# Reading a nanobody interface with a DUF433 protein

The starting design is a nanobody modelled against a mostly helical surface of a DUF433 domain-containing protein from Cyanobacteriota.

Target: MNSKLVESLTDAIIALPKDDYDLFQNTLVSKTIQKTPGVCGGYACIRDTRIPVWTIVSLIQQGANDQELLIDFEGLTGLDLLICRKYYQTHLEEIDTLILSHAQEKDWDV

Starting nanobody: EVQLVESGGGLVQPGRSLTLSCAASGFDFEVAILGWYRQAPGKQRELVAAILRTTTVYADSVKGRFTISRDNAKNSIYLQMNSLRPEDTALYYCARILVRIFRPTIVWGQGTQVTVSS

Backbone model:
Amino acid sequence: MNSKLVESLTDAIIALPKDDYDLFQNTLVSKTIQKTPGVCGGYACIRDTRIPVWTIVSLIQQGANDQELLIDFEGLTGLDLLICRKYYQTHLEEIDTLILSHAQEKDWDV
Amino acid sequence: EVQLVESGGGLVQPGRSLTLSCAASGFDFEVAILGWYRQAPGKQRELVAAILRTTTVYADSVKGRFTISRDNAKNSIYLQMNSLRPEDTALYYCARILVRIFRPTIVWGQGTQVTVSS
Repeated sequence: MNSKLVESLTDAIIALPKDDYDLFQNTLVSKTIQKTPGVCGGYACIRDTRIPVWTIVSLIQQGANDQELLIDFEGLTGLDLLICRKYYQTHLEEIDTLILSHAQEKDWDV
Repeated sequence: EVQLVESGGGLVQPGRSLTLSCAASGFDFEVAILGWYRQAPGKQRELVAAILRTTTVYADSVKGRFTISRDNAKNSIYLQMNSLRPEDTALYYCARILVRIFRPTIVWGQGTQVTVSS
């Protein structure tokens, strides 16, 4: 929509010194992934969507691709999914524990 | 096609040990949730242990006595059962657990019998 704004922001990000670019990336993750008491049980969630990171990771591990996820979860962006993958890489035990705890919820049909 | 083949069941005396094995194929083993369930006569099937990557969970009744492990090179999981009790007598199933948005779907092996009796 606003190509001049987008181009200017992109130029500014590209021009960042390494330390500031690293801060930008960490800030982007922290703004995207939220742990809020009373929301998703306090688990890591994507922005204000109330969609837990563990849900997205579980579906990815079972073969869901980004296109399927964006259709199934209206309101998510491709950047949200990229950040979820990045968050998981540095929080493996946290997210695996959540996935396993929800694997114990039953429908015991054989 | 998903295949789960259990082995290692048998008759053992109380206080002894037994190791169950499950060979798996037909899916990406390394990122799968795998586990052991058991069903005693007249009871519902219950989760015994599950593993995802290196993270494990156990039923309260087996904590400290049973250990689940995996060998990615052999596409296999194991259940080491120590200090066996008569109440551990059950048909033990290897399972692949698929966690969907709302409820898990479980793919079962055929089961291997463990009987703990003097």

The nanobody's CDR2 lies along the target helix bearing Asp96, Ile99 and Leu100. CDR1 meets target Gln61, CDR3 reaches target Ser58, Gln62, Phe73 and Ala103, and the framework touches the target's C-terminal stretch. Numbering is sequential along each chain, with no antibody scheme. All structures and binding effects here are computed, not measured.

## First contacts in CDR2 and CDR3

The first step, R53S, replaces a binder arginine that hydrogen-bonds to target Tyr88 and forms a salt bridge with target Asp96. The variant ranks lower than the start. It cannot be placed reliably on the target, but serine is probably too short to maintain those interactions.

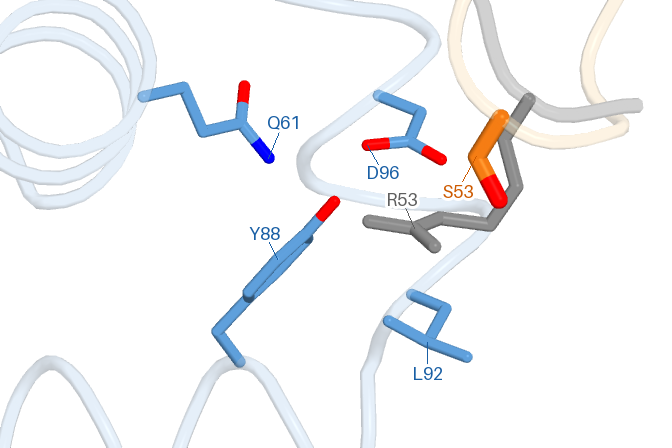
R53S near target Tyr88 and Asp96, with the old side chain gray, the new one orange and target residues blue. These views use one predicted model apiece and draw its polar contacts as dashes; the discussion ignores those that don't recur across predictions.

I101L changes the CDR3 isoleucine resting on target Phe73. Predicted affinity is about the same, so the start remains the current lead. Leucine adds target Thr55, while binder Tyr37 loses target Trp108, perhaps an even trade.

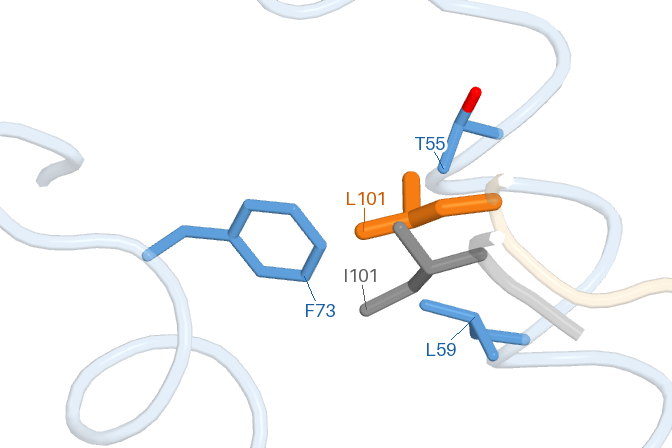
I101L beside target Thr55, Leu59 and Phe73.

## CDR3 at the end of the target helix

P104K replaces a proline that only grazes target His102, Ala103 and Asp107. Predicted affinity is higher, and this becomes the current lead. Lysine sits against target Ala103 and hydrogen-bonds to its backbone and that of target Glu105. Binder Tyr58 also gains a backbone hydrogen bond to target Gln104. Exposed carbonyls at a helix end plausibly suit a positive side chain.

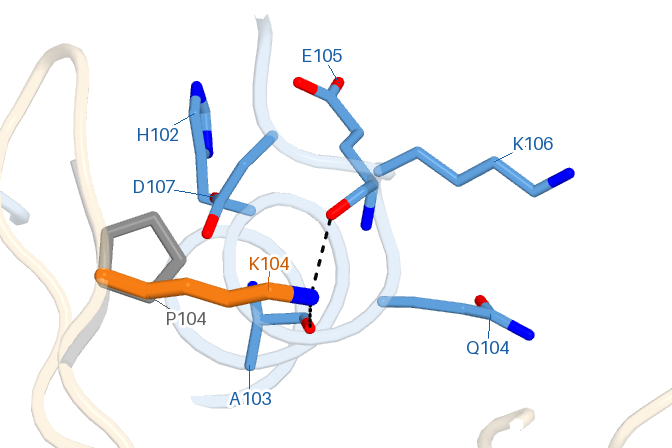
P104K along target residues His102 to Asp107.

Next door, R103G removes an arginine with no lasting target contact. The design ranks higher, so the current lead now carries R103G/P104K. Glycine makes no lasting contact either, which leaves the gain unexplained; extra backbone freedom is one possibility.

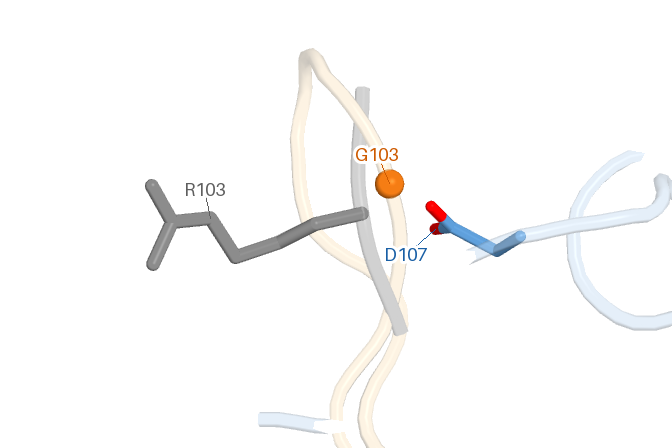
R103G near target Asp107.

## Along the helix

T55R changes a CDR2 threonine lying against target Asp96 and Leu100. It ranks lower than the current lead. Arginine forms a salt bridge with target Glu93 and a hydrogen bond with target Thr97, but leaves target Leu100. Exposed polar bonds compete with water and may not repay that lost packing.

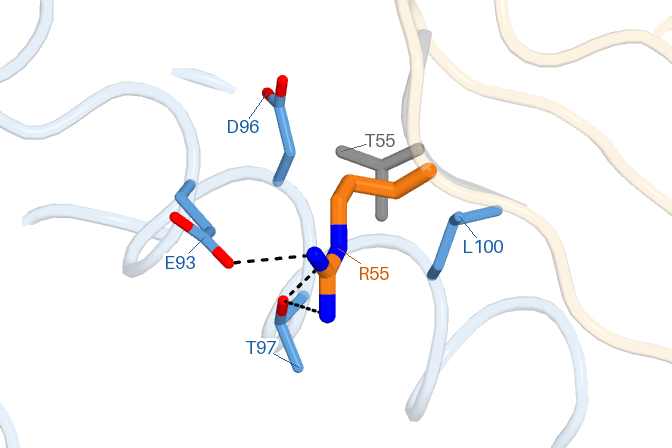
T55R with target Glu93, Asp96, Thr97 and Leu100.

Binder Leu52 nestles against target Asp96, Ile99 and Leu100, and L52W enlarges it. Predicted affinity is far lower. No trustworthy bound arrangement emerges, so the natural explanation, that the indole ring is too bulky here, remains an inference.

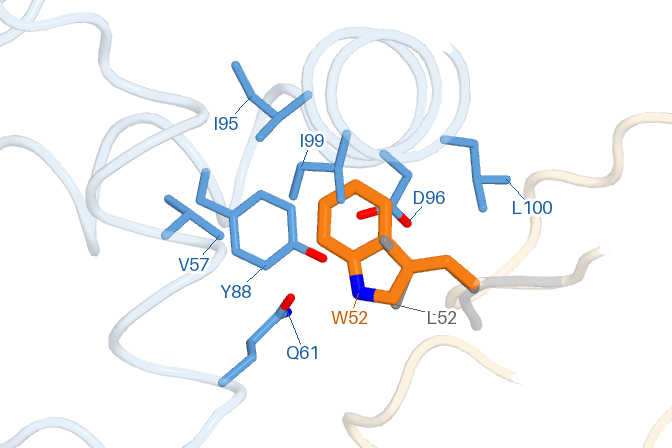
L52W laid onto the earlier design's pose, near target Tyr88, Asp96, Ile99 and Leu100.

K104E reverses the charge of the lysine bonded to the backbone of target Ala103 and Glu105. This step ranks far lower. Glutamate touches target Ala103 and Lys106 but cannot donate hydrogen bonds to carbonyls, a likely cause of the drop. Binder Tyr58 also loses its bond to target Gln104.

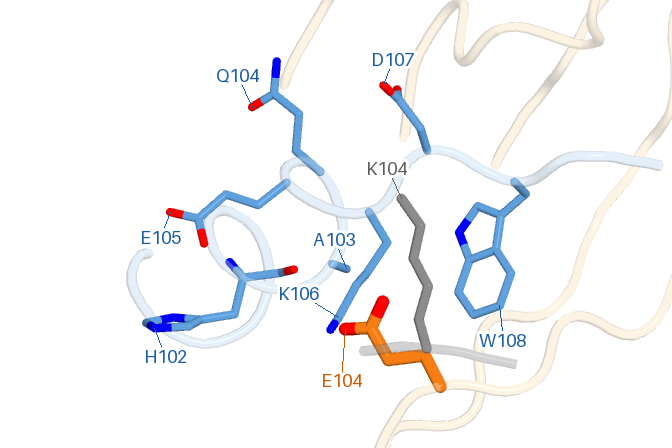
K104E along target residues His102 to Trp108.

Back in CDR2, V57K replaces a valine touching target Leu100 and Gln104. Predicted affinity is lower. Lysine keeps both contacts and hydrogen-bonds to target Ser101, but the bond between binder Tyr58 and target Gln104 disappears. The longer chain may unsettle its neighbor.

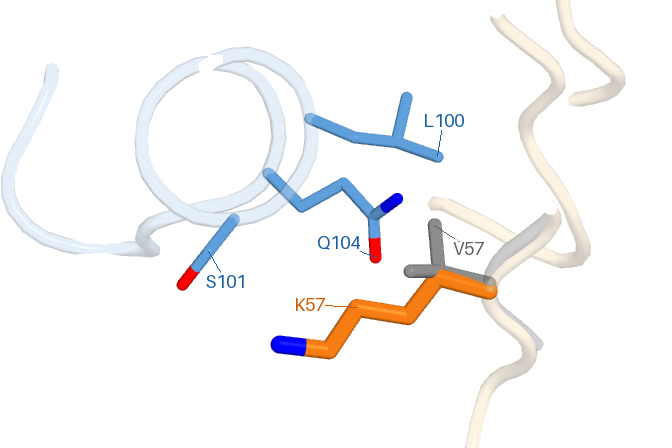
V57K beside target Leu100, Ser101 and Gln104.

## CDR1 and the middle of CDR3

V31N puts an amide where a CDR1 valine leans on target Gln61. The result ranks lower. Asparagine hardly reaches the glutamine, suggesting that this contact relies on nonpolar packing even though the target residue is polar.

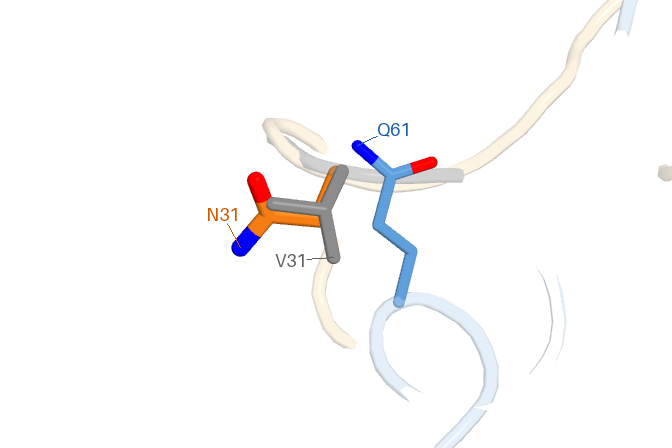
V31N next to target Gln61.

I101W revisits the binder isoleucine on target Phe73. The ranking is essentially unchanged, and isoleucine stays. Tryptophan spreads over target Ile51, Pro52, Thr55 and Phe73, so there seems to be room here but little reward for filling it.

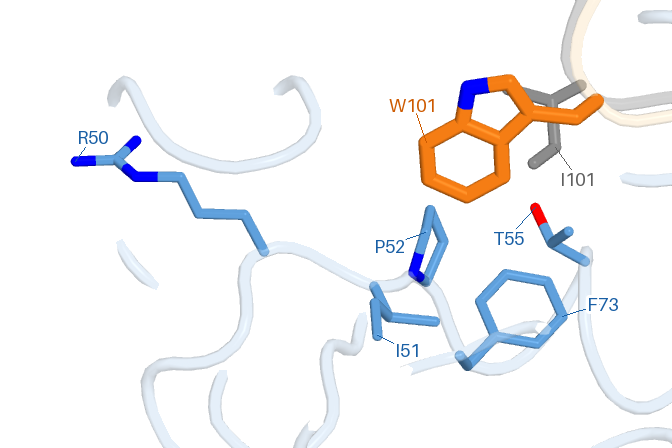
I101W with target Ile51, Pro52, Thr55 and Phe73.

I33T makes a CDR1 residue that contacts target Ile99 smaller and more polar. Predicted affinity is higher, and the mutation joins the current lead. Threonine only skims target Ile99, Leu100 and Ala103, while binder Val99 now reaches target Ile99. Trimming one side chain may let the adjacent loop settle closer.

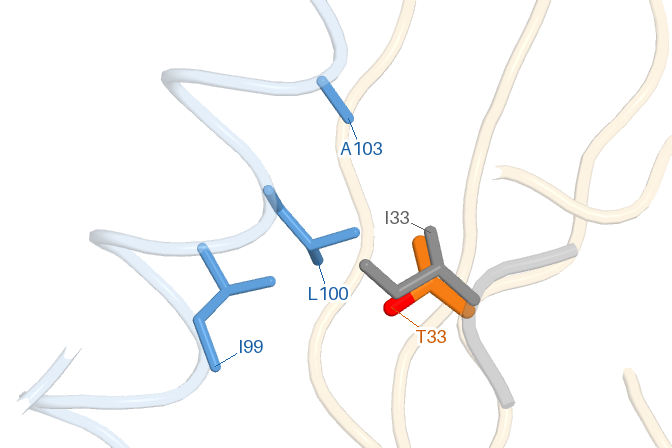
I33T near target Ile99, Leu100 and Ala103.

F102T removes a CDR3 ring that just brushes target Trp108. It ranks about level with the current lead and is not kept. Threonine has no persistent contact, and binder Ile101 exchanges target Thr55 for target Pro52 and Trp54. The ring apparently contributes little.

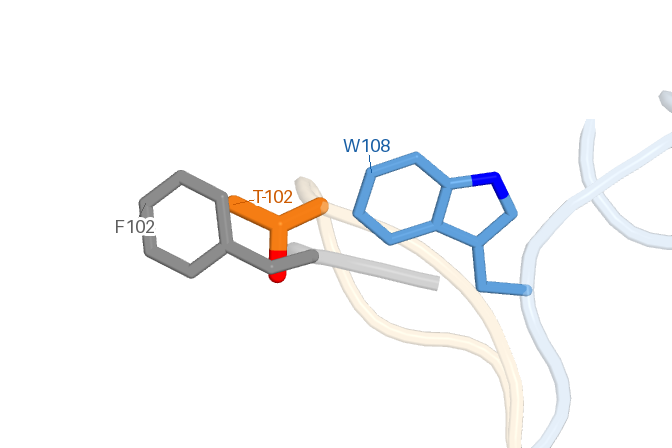
F102T near target Trp108.

## Across the CDR3 and CDR2 contacts

V99Q alters a valine surrounded by target Trp54, Ile99, His102 and Ala103, with backbone hydrogen bonds to target Ser58 and Gln62. Predicted affinity is lower. Glutamine lies against target Trp54 and Ser58 and keeps the Gln62 bond, but loses the Ser58 bond and the other packing. A compact nonpolar side chain probably fits better between these helices.

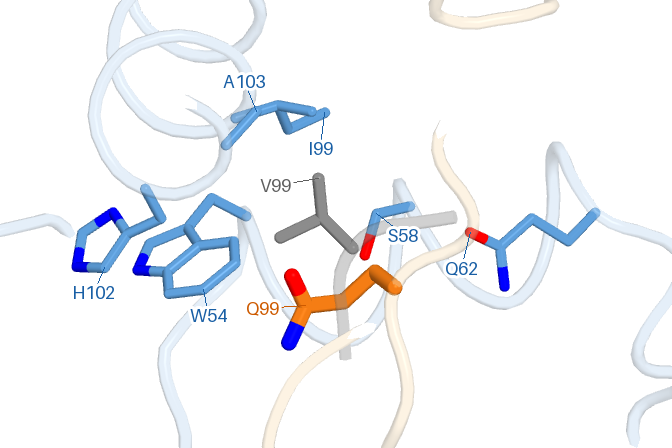
V99Q among target Trp54, Ser58, Gln62, Ile99, His102 and Ala103.

K104Y replaces the lysine that bonds to the backbone of target Ala103 and Glu105 and, in the current lead, also forms a salt bridge with target Asp109. The variant ranks far lower. Tyrosine bonds to the backbone of target His102 and touches target His102, Ala103, Lys106 and Trp108, while binder Val99 loses part of its grip. A broad aromatic contact seems a poor substitute for the well-placed charge.

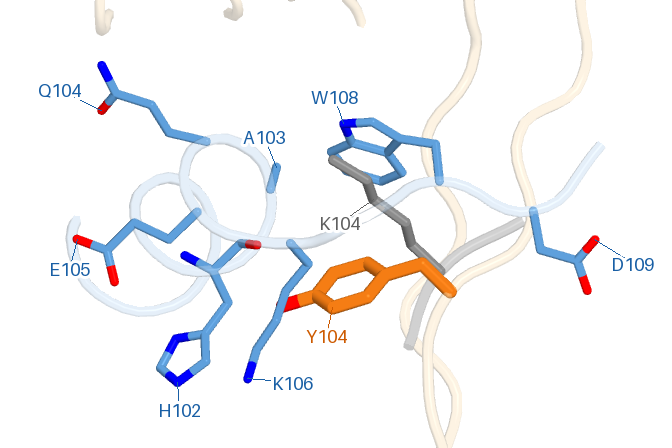
K104Y with target His102, Ala103, Glu105, Lys106, Trp108 and Asp109.

L52E puts a charge where the CDR2 leucine meets target Asp96, Ile99 and Leu100. This ranks lower. The nanobody adopts a different pose, with the glutamate forming a salt bridge to target Lys106. An acid is probably unwelcome at the original site, between an aspartate and hydrophobic side chains.

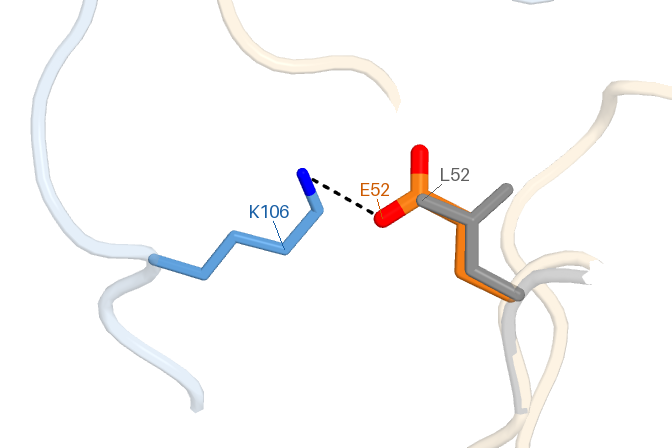
L52E near target Lys106, with the old binder laid onto the new pose.

V99E returns to the valine held among target Trp54, Ile99, His102 and Ala103. Predicted affinity is far lower. Glutamate sits much as glutamine does and adds a hydrogen bond to target His102. Since the two are similar in size, the heavier penalty may reflect partly burying a charge.

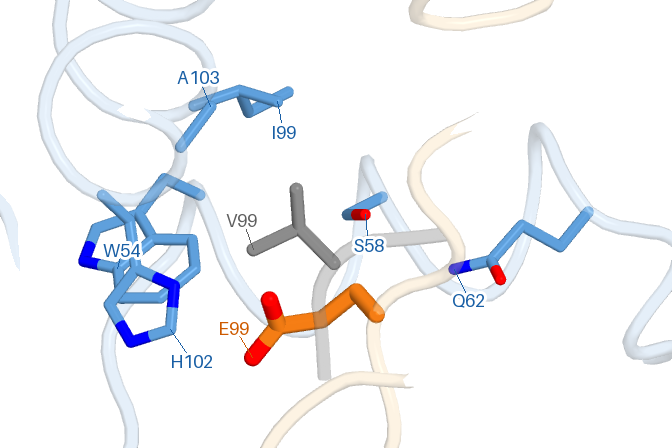
V99E among target Trp54, Ser58, Gln62 and His102.

R53K retains the charge of the arginine that now rests on target Leu92 and pairs with target Asp96. The step ranks lower. Lysine makes only glancing contact with target Tyr88, Leu92 and Asp96. Together with the serine result, this suggests that arginine's reach and flat guanidinium group matter beyond charge alone.

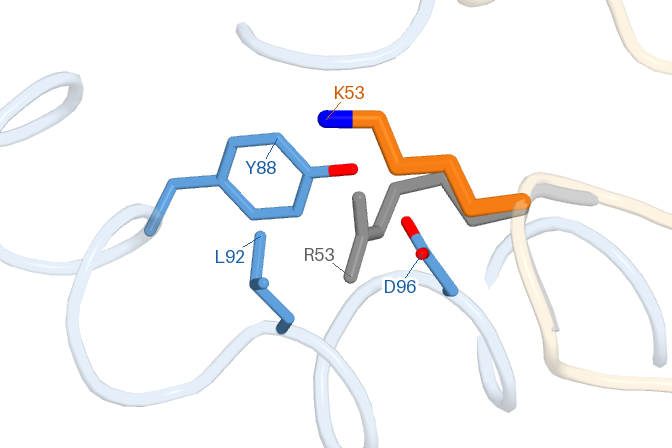
R53K beside target Tyr88, Leu92 and Asp96.

I106V shortens a CDR3 residue in faint contact with target Asp109. Predicted affinity hardly moves, and the current lead stands. Valine has no consistent partner, as might be expected at a peripheral position.

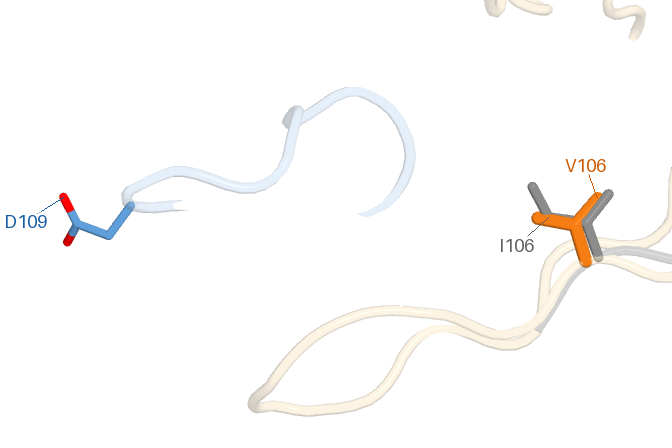
I106V near target Asp109.

## What this target wants from a binder

The best design of the series carries I33T/R103G/P104K. It ranks far higher than the start, with moderate confidence in its predicted interface.

Final nanobody: EVQLVESGGGLVQPGRSLTLSCAASGFDFEVATLGWYRQAPGKQRELVAAILRTTTVYADSVKGRFTISRDNAKNSIYLQMNSLRPEDTALYYCARILVRIFGKTIVWGQGTQVTVSS

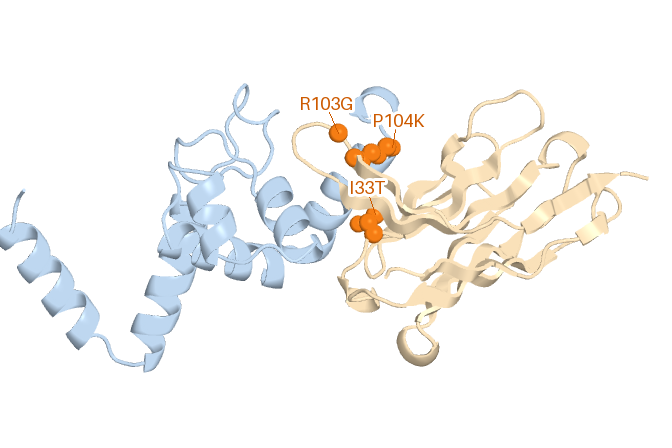
The final complex, with the target pale blue, the binder pale orange and side chains that differ from the start as orange spheres.

The predictions favor an interface carried by compact hydrophobic side chains and precisely placed positive charges. On the binder, Leu52 and Val57 lie along the target helix around Leu100, Val99 fits between helices, and Val31 covers target Gln61. Binder Arg53 pairs with target Asp96, while binder Lys104 engages the backbone at the helix end and target Asp109. Smaller residues are preferred at supporting binder positions: threonine at 33 and 55, and glycine at 103. Binder positions 101, 102 and 106 are largely indifferent to the mutations tried.

The predictions argue against a large ring or an acid at binder position 52, long polar or acidic side chains at 99, and replacing Arg53 or Lys104. They also caution against chasing new hydrogen bonds at the expense of existing contacts, since several variants gain such a bond and still rank lower.